Biochemist: The target is a cupin from Acetobacteraceae, and the binder is a nanobody.

The target sequence: MKIAYLYGNLAKHEPFTIRVMMPAHSVIAPHTHNLDEMLTIISGSLDHYTGPKMNPSEGLHMEAGGFVHLPVNMAHALKAGDSGAVLQVSGVGPFVMVYVDPKDDPQHK

The starting nanobody: QLQLVESGGGLVQAGGSMRLSCAASGTGEILVMGWHRQAPGKQRELVARIVAQYPLYDDSVKGRFTISRDNTKNTVYLQMNSLKVEDTAVYYCAARGMTVPGGPVIKTDYWGQGTQVTVSS

The predicted pose of the binder on its target:
Amino acid sequence: MKIAYLYGNLAKHEPFTIRVMMPAHSVIAPHTHNLDEMLTIISGSLDHYTGPKMNPSEGLHMEAGGFVHLPVNMAHALKAGDSGAVLQVSGVGPFVMVYVDPKDDPQHK
Amino acid sequence: QLQLVESGGGLVQAGGSMRLSCAASGTGEILVMGWHRQAPGKQRELVARIVAQYPLYDDSVKGRFTISRDNTKNTVYLQMNSLKVEDTAVYYCAARGMTVPGGPVIKTDYWGQGTQVTVSS
């Protein structure tokens, strides 16, 4: 998974924009942010889940041009489709991820 | 910096109930709060944690314990029902805080002193 930094410093109280490249079938587990997140699908596809669980029947399929606003502290998760996905994320920092399950945090493992 | 103060521990009969409280004071944003426990001769283990409004429980306490958080007081509660002798342990409040000092975001784990819970048969 790769990140492109388009604008701003993610560690400061300021606007930022990044792009996240998700490899095919990769997962970002359920997590929250302390900010309003604006998320746009640039290319590829993914299933988007709101709430603390990724129930397979409840994923919302999203393709390029898709958009979701995630209010502060709303949990969500993502699973990239067969071609992977590139998404753009914007908000007002700091941009911090807190996993609902600590075992899903890559730095925990 | 955060300071965590637990209260509510003590002695209780098996099948009984007890409520633990933990108040956080100090500066910085609190990202997560929770409870761990350490029984004699065992490692400290997660009991419950809460991220925003989303609780997570260890399987051994699911259905018996309830974690809740009062964000206006920065206080987390653990309601323990249907207590068993194996729940006997020192219970530690835990929190992860965040500060933004003008450089990188700093995340720090904080622990309370612990409170003894003893469940007798």

Where do they meet?

Structural biologist: Mostly on target loops, at L10 to H13, T32, N34, P52, N73 to A75 and much of P94 to D101, plus the helical P102 and K103. Numbering is sequential along each chain and follows no antibody scheme. Every structure and binding outcome here is computed, with no measured affinity behind it.

Biochemist: How does the first trial, G103Y in CDR3, compare with the start?

Structural biologist: It is less likely to bind, by the model. The glycine only grazes target A11, and the variant has no reliable pose to explain the drop. The start remains the working design, against which each substitution is judged.

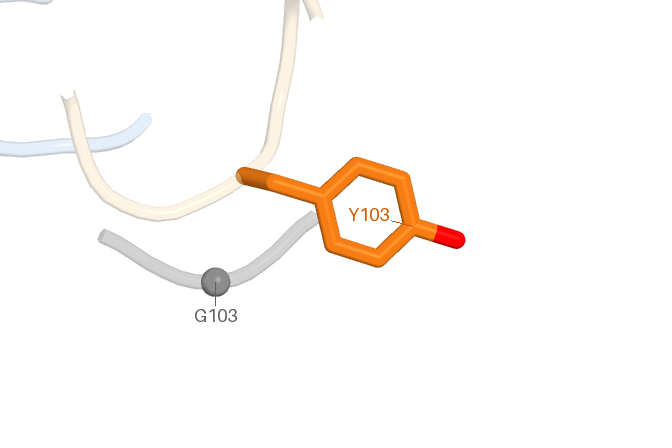
G103Y is shown with no target residue near enough to draw; close-ups color the old side chain gray, the new one orange and target residues blue. Each close-up shows one of several predicted models, with close polar atoms joined by dashes; a bond that most other predictions lack is treated as absent in the text.

Biochemist: What about Y54R in CDR2?

Structural biologist: It is strongly disfavored by the calculation. The tyrosine lies against target T32, P52, A75 and V100 and hydrogen-bonds to the A75 backbone. The variant cannot be placed with confidence; a flexible, charged arginine probably replaces that ring poorly.

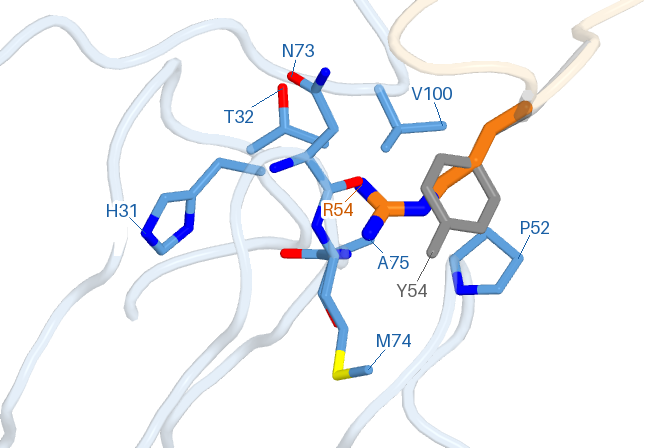
Y54R is laid onto the earlier pose, among target T32, P52, A75 and V100.

Biochemist: And A52S, in the same loop?

Structural biologist: That is inferior by the score. The alanine rests against target N73. The variant's pose is uncertain, but this spot may have little tolerance for anything beyond a methyl group.

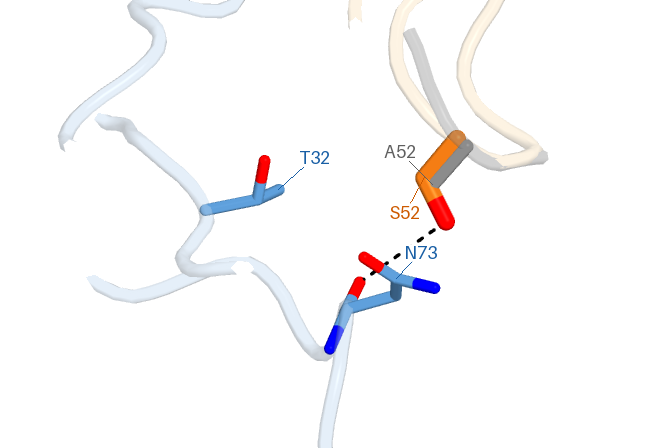
A52S appears with target T32 and N73.

Biochemist: What does V32Y do in CDR1?

Structural biologist: The variant is more likely to bind, by the model, and becomes the working design. Valine makes no consistent target contact, whereas tyrosine meets target V98. The longer side chain plausibly reaches hydrophobic surface that valine cannot.

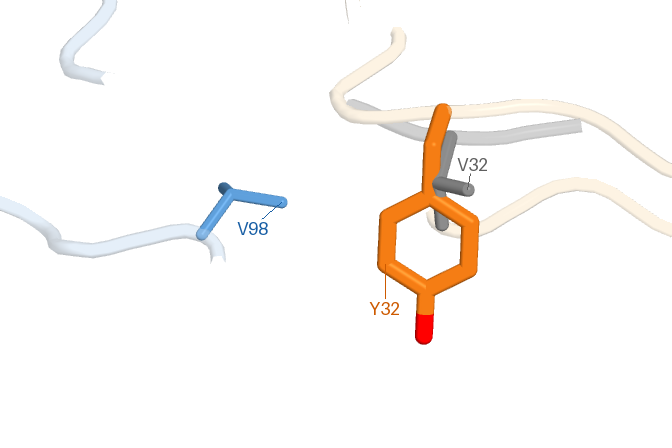
V32Y is shown beside target V98.

Biochemist: How does V105I fare in CDR3?

Structural biologist: It is about level by the score, so valine stays. Valine touches target A11 in the working design; isoleucine keeps that contact and adds target P94, without evident benefit.

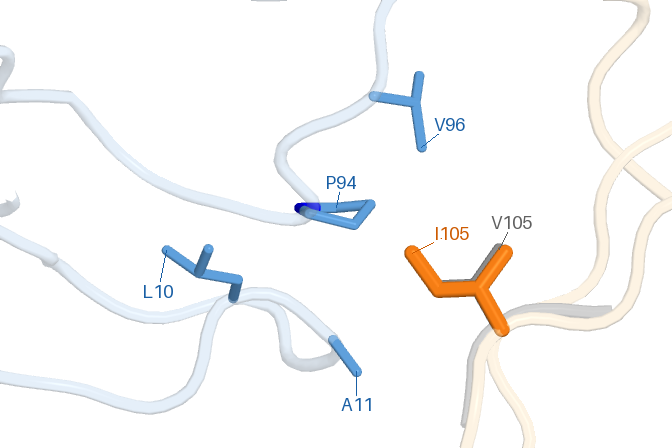
V105I is drawn with target L10, A11, P94 and V96.

Biochemist: And G103Y, now with the binder's Y32 in place?

Structural biologist: It is far inferior by the score. Again the glycine just brushes target A11, and the variant has no dependable pose. Glycine may permit a CDR3 backbone shape that tyrosine resists.

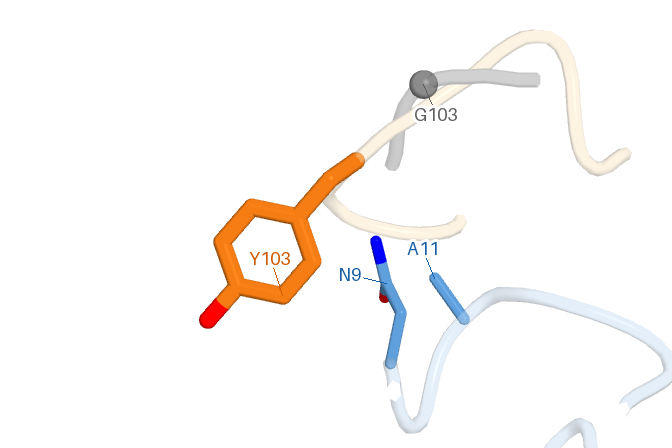
G103Y appears near target N9 and A11.

Biochemist: What happens with D109T, later in CDR3?

Structural biologist: The calculation strongly disfavors it. The aspartate has no persistent target contact and the variant's placement is unclear, so contacts don't explain this. A role in supporting the loop is possible.

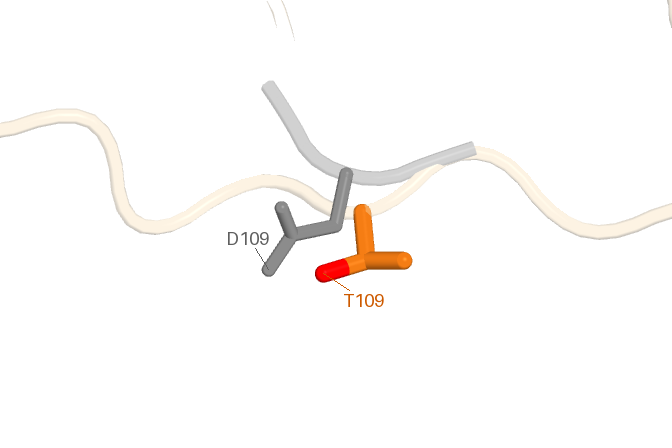
D109T is laid onto the earlier pose, with no target residue close enough to draw.

Biochemist: R49K keeps a positive charge in CDR2. How does it compare?

Structural biologist: By the model, it is less likely to bind. Arginine hydrogen-bonds to the backbone of target Y99 and leans on target P102. Lysine keeps only the proline contact, suggesting that the guanidinium's reach and geometry matter beyond its charge.

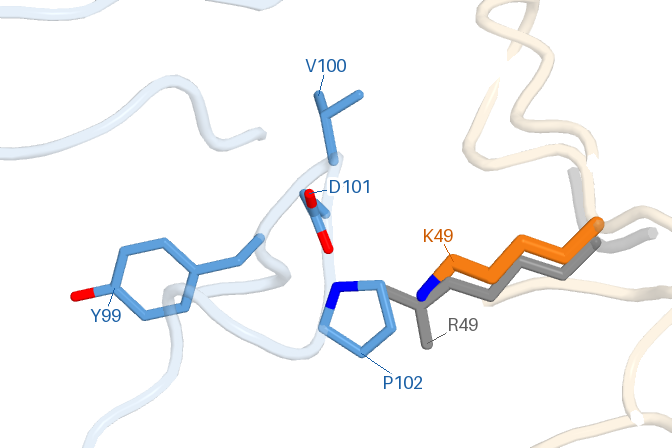
R49K is shown with target Y99 through P102.

Biochemist: What about Y54A?

Structural biologist: It is much less likely to bind, by the model. Alanine lacks the ring that fits among target T32, P52, A75 and V100, and no trustworthy pose emerges. Together with the arginine trial, this suggests the tyrosine is an anchor.

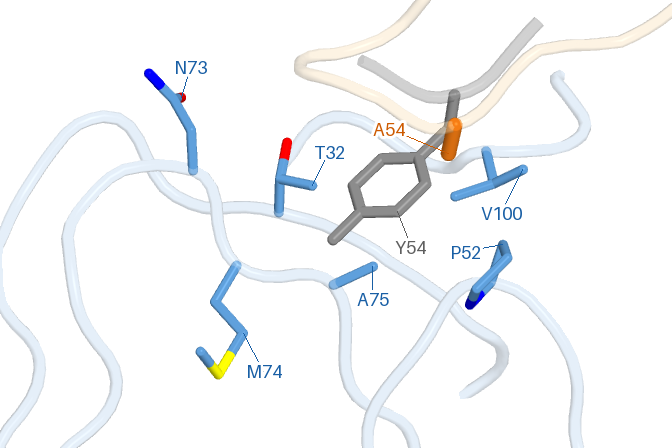
Y54A appears among target T32, P52, A75 and V100.

Biochemist: And R49I?

Structural biologist: That is heavily disfavored by the calculation. The pose is uncertain, but an isoleucine side chain cannot donate arginine's hydrogen bond to the target Y99 backbone, which may account for part of the loss.

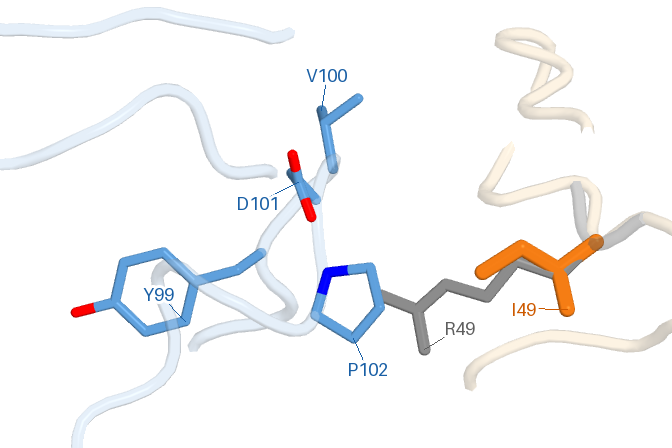
R49I is laid onto the earlier pose, beside target Y99 through P102.

Biochemist: What comes of E29N in CDR1?

Structural biologist: It is far inferior by the score. Glutamate lies against target N34 and hydrogen-bonds to it, while asparagine hardly reaches it. CDR3 contacts change too: binder V100 loses target H13 and P94, while binder V105 gains P94. The cost may therefore not be purely local.

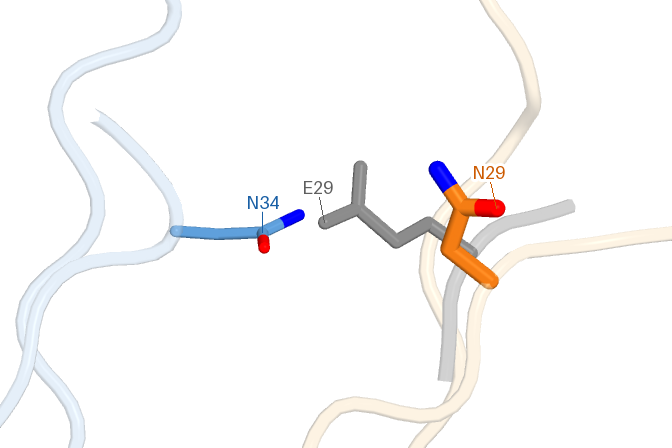
E29N is drawn with target N34.

Biochemist: How about L56W in CDR2?

Structural biologist: The calculation favors it, and it joins V32Y in the working design. Leucine touches target P102; tryptophan lies against both D101 and P102 and hydrogen-bonds to D101. An indole offers a broad face and an NH donor, which probably suits this proline and aspartate pair.

Elsewhere, binder framework residue L46 meets target P102, and binder V105 gains a backbone-to-backbone hydrogen bond with target A11. Binder E29 and L31 lose their packing against target N34 and V98, respectively.

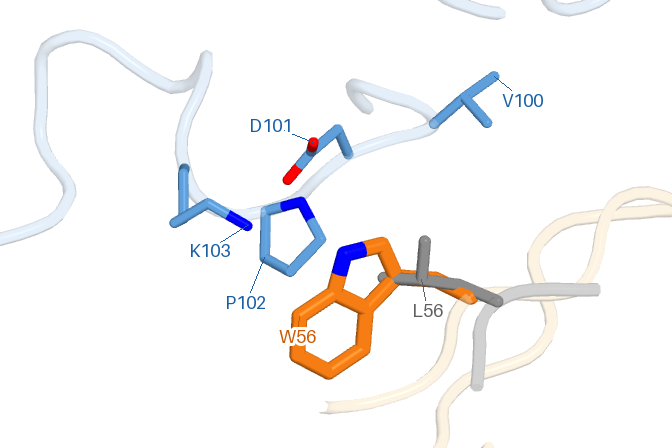
L56W appears with target V100 through K103.

Biochemist: What does E29S do on that background?

Structural biologist: It is about as likely to bind, by the model, and is not kept. Serine gives up the hydrogen bond to target N34, and binder V100 loses target P94. That hydrogen bond thus seems dispensable, at least here.

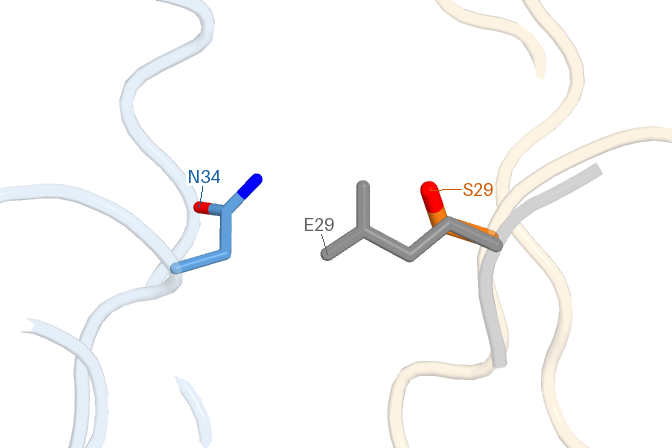
E29S is shown with target N34.

Biochemist: And V105M?

Structural biologist: It is superior by the score and enters the working design. Methionine retains valine's backbone hydrogen bond to target A11 and its packing against A11 and P94, and also reaches target V96. A long, unbranched side chain may follow this hydrophobic patch better than valine or isoleucine, although the isoleucine trial uses an earlier background.

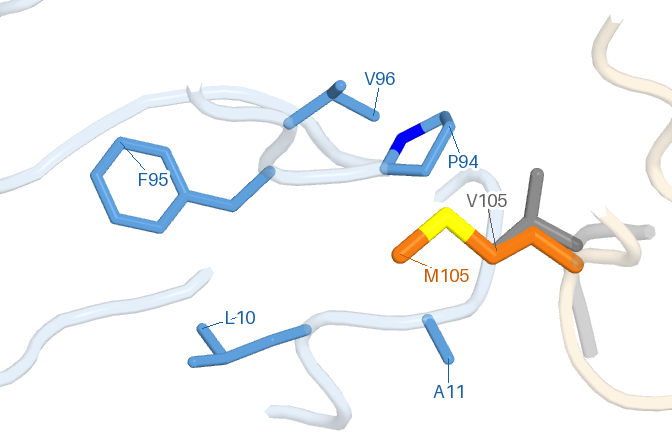
V105M is drawn with target A11, P94 and V96.

Biochemist: How does R49V turn out?

Structural biologist: By the model, it is far less likely to bind. Valine still touches target P102 but drops the bond to the target Y99 backbone, as lysine does. Binder V51 also loses target T32, binder V100 trades target H13 for A11, and binder M105 loses its backbone bond. Arginine may help seat the whole nanobody.

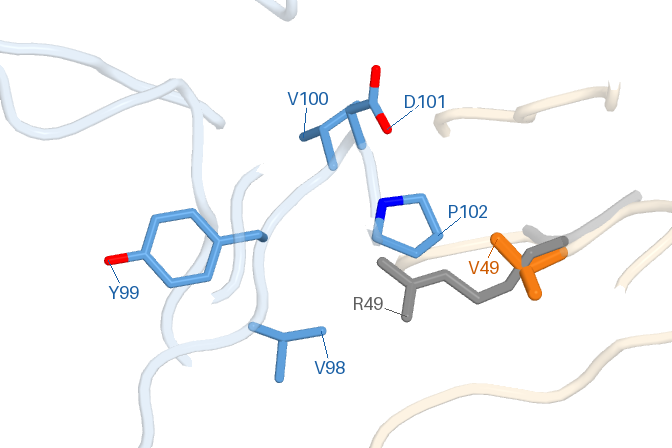
R49V appears beside target V98 through P102.

Biochemist: What about P104E in CDR3?

Structural biologist: The calculation has no real preference, so proline stays. Either residue only skims target A11 and K12, with no salt bridge from glutamate to that lysine. Binder V100 loses target P94 at no apparent cost.

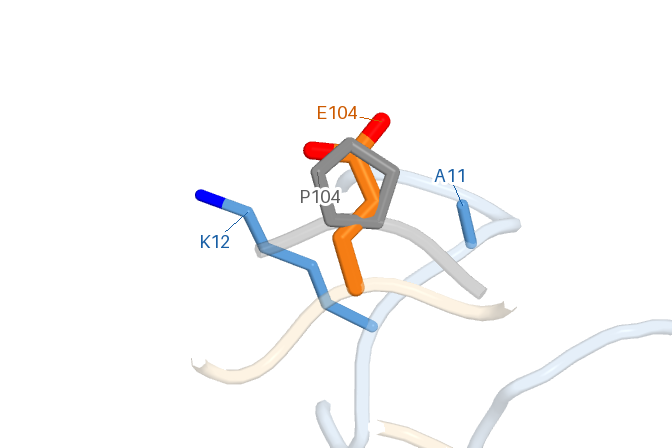
P104E is shown near target A11 and K12.

Biochemist: And L31Y in CDR1?

Structural biologist: It is strongly disfavored by the calculation. Leucine sits against target V96, whereas tyrosine contacts target N34 instead. Binder V100 loses target H13 and P94, and binder M105 loses its backbone bond to target A11. The larger ring seems to fit poorly and unsettle CDR3.

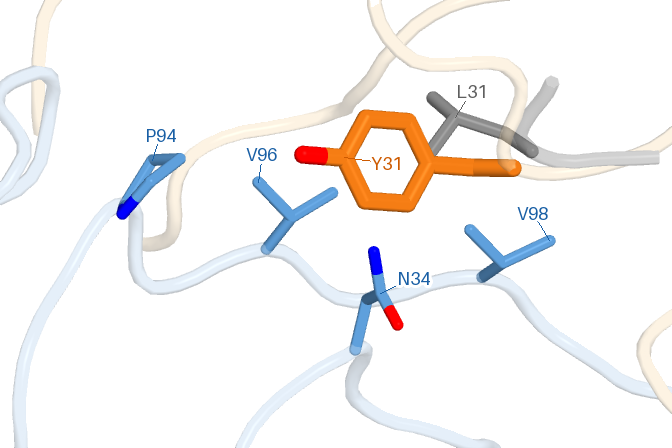
L31Y is drawn with target N34, P94, V96 and V98.

Biochemist: How does E29V compare?

Structural biologist: It is inferior by the score. Valine scarcely contacts target N34 and loses glutamate's hydrogen bond. Binder V100 leaves target H13 and P94, while binder P101 picks up H13. Both asparagine and valine here separate binder V100 from H13, and the tolerated serine does not, so that contact may matter more than the N34 bond.

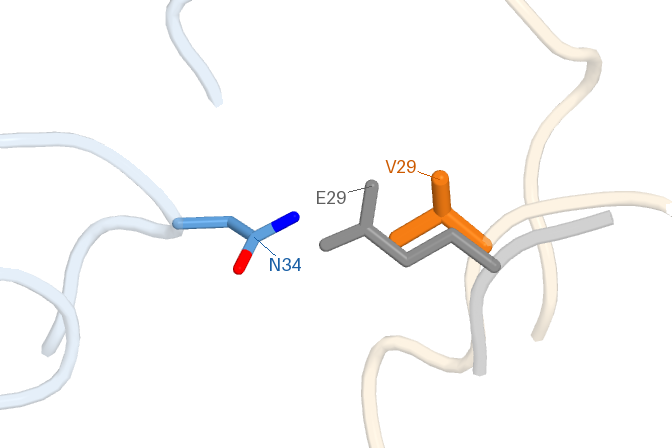
E29V appears with target N34.

Biochemist: What does A52L do?

Structural biologist: The variant is much less likely to bind, by the model. Leucine keeps alanine's contact with target N73 and adds target T32, while binder Q53 and Y54 gain hydrogen bonds to the N73 backbone. These gains don't explain the result, though crowding would fit both this and the serine trial.

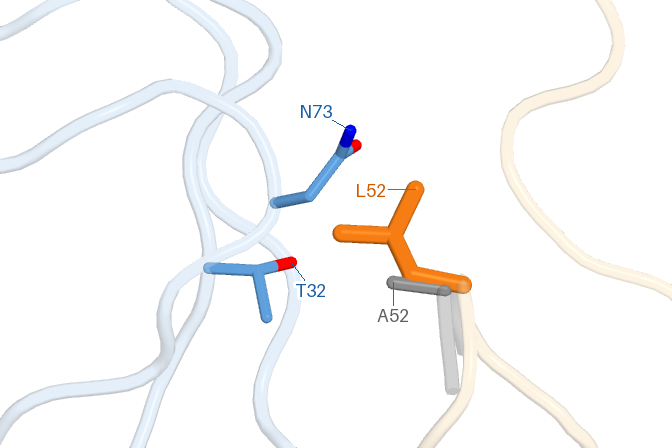
A52L is shown with target T32 and N73.

Biochemist: Which design is best overall?

Structural biologist: The one carrying V32Y/L56W/V105M. It is far superior to the start by the score, and its interface is predicted with confidence.

Its sequence: QLQLVESGGGLVQAGGSMRLSCAASGTGEILYMGWHRQAPGKQRELVARIVAQYPWYDDSVKGRFTISRDNTKNTVYLQMNSLKVEDTAVYYCAARGMTVPGGPMIKTDYWGQGTQVTVSS

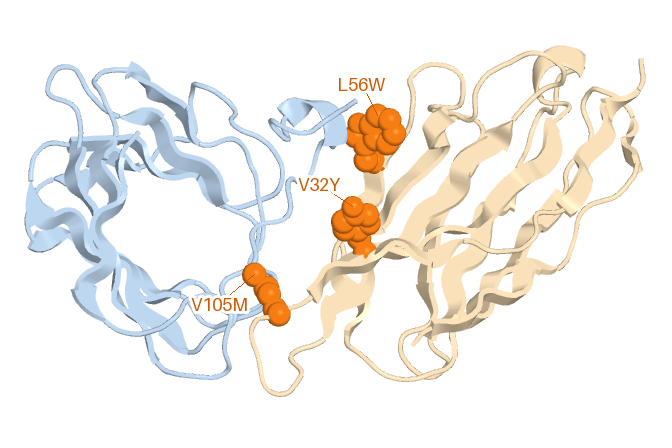
The whole final complex shows the target in pale blue and the binder in pale orange, with the V32Y/L56W/V105M side chains as orange spheres.

Biochemist: So what does this target want from a binder?

Structural biologist: The predictions favor a CDR2 with tyrosine at 54, nestled among target T32, P52, A75 and V100, and arginine at 49, bonding to the target Y99 backbone. They also favor larger side chains at particular binder positions: tyrosine at 32 for target V98, tryptophan at 56 for target D101 and P102, and methionine at 105 for target A11, P94 and V96.

Extra bulk is disfavored at binder L31, A52 and G103, even when it adds contacts. Binder D109 is best kept despite lacking a steady target partner, while P104 tolerates glutamate. At binder position 29, the predictions accept glutamate or serine and argue against asparagine or valine.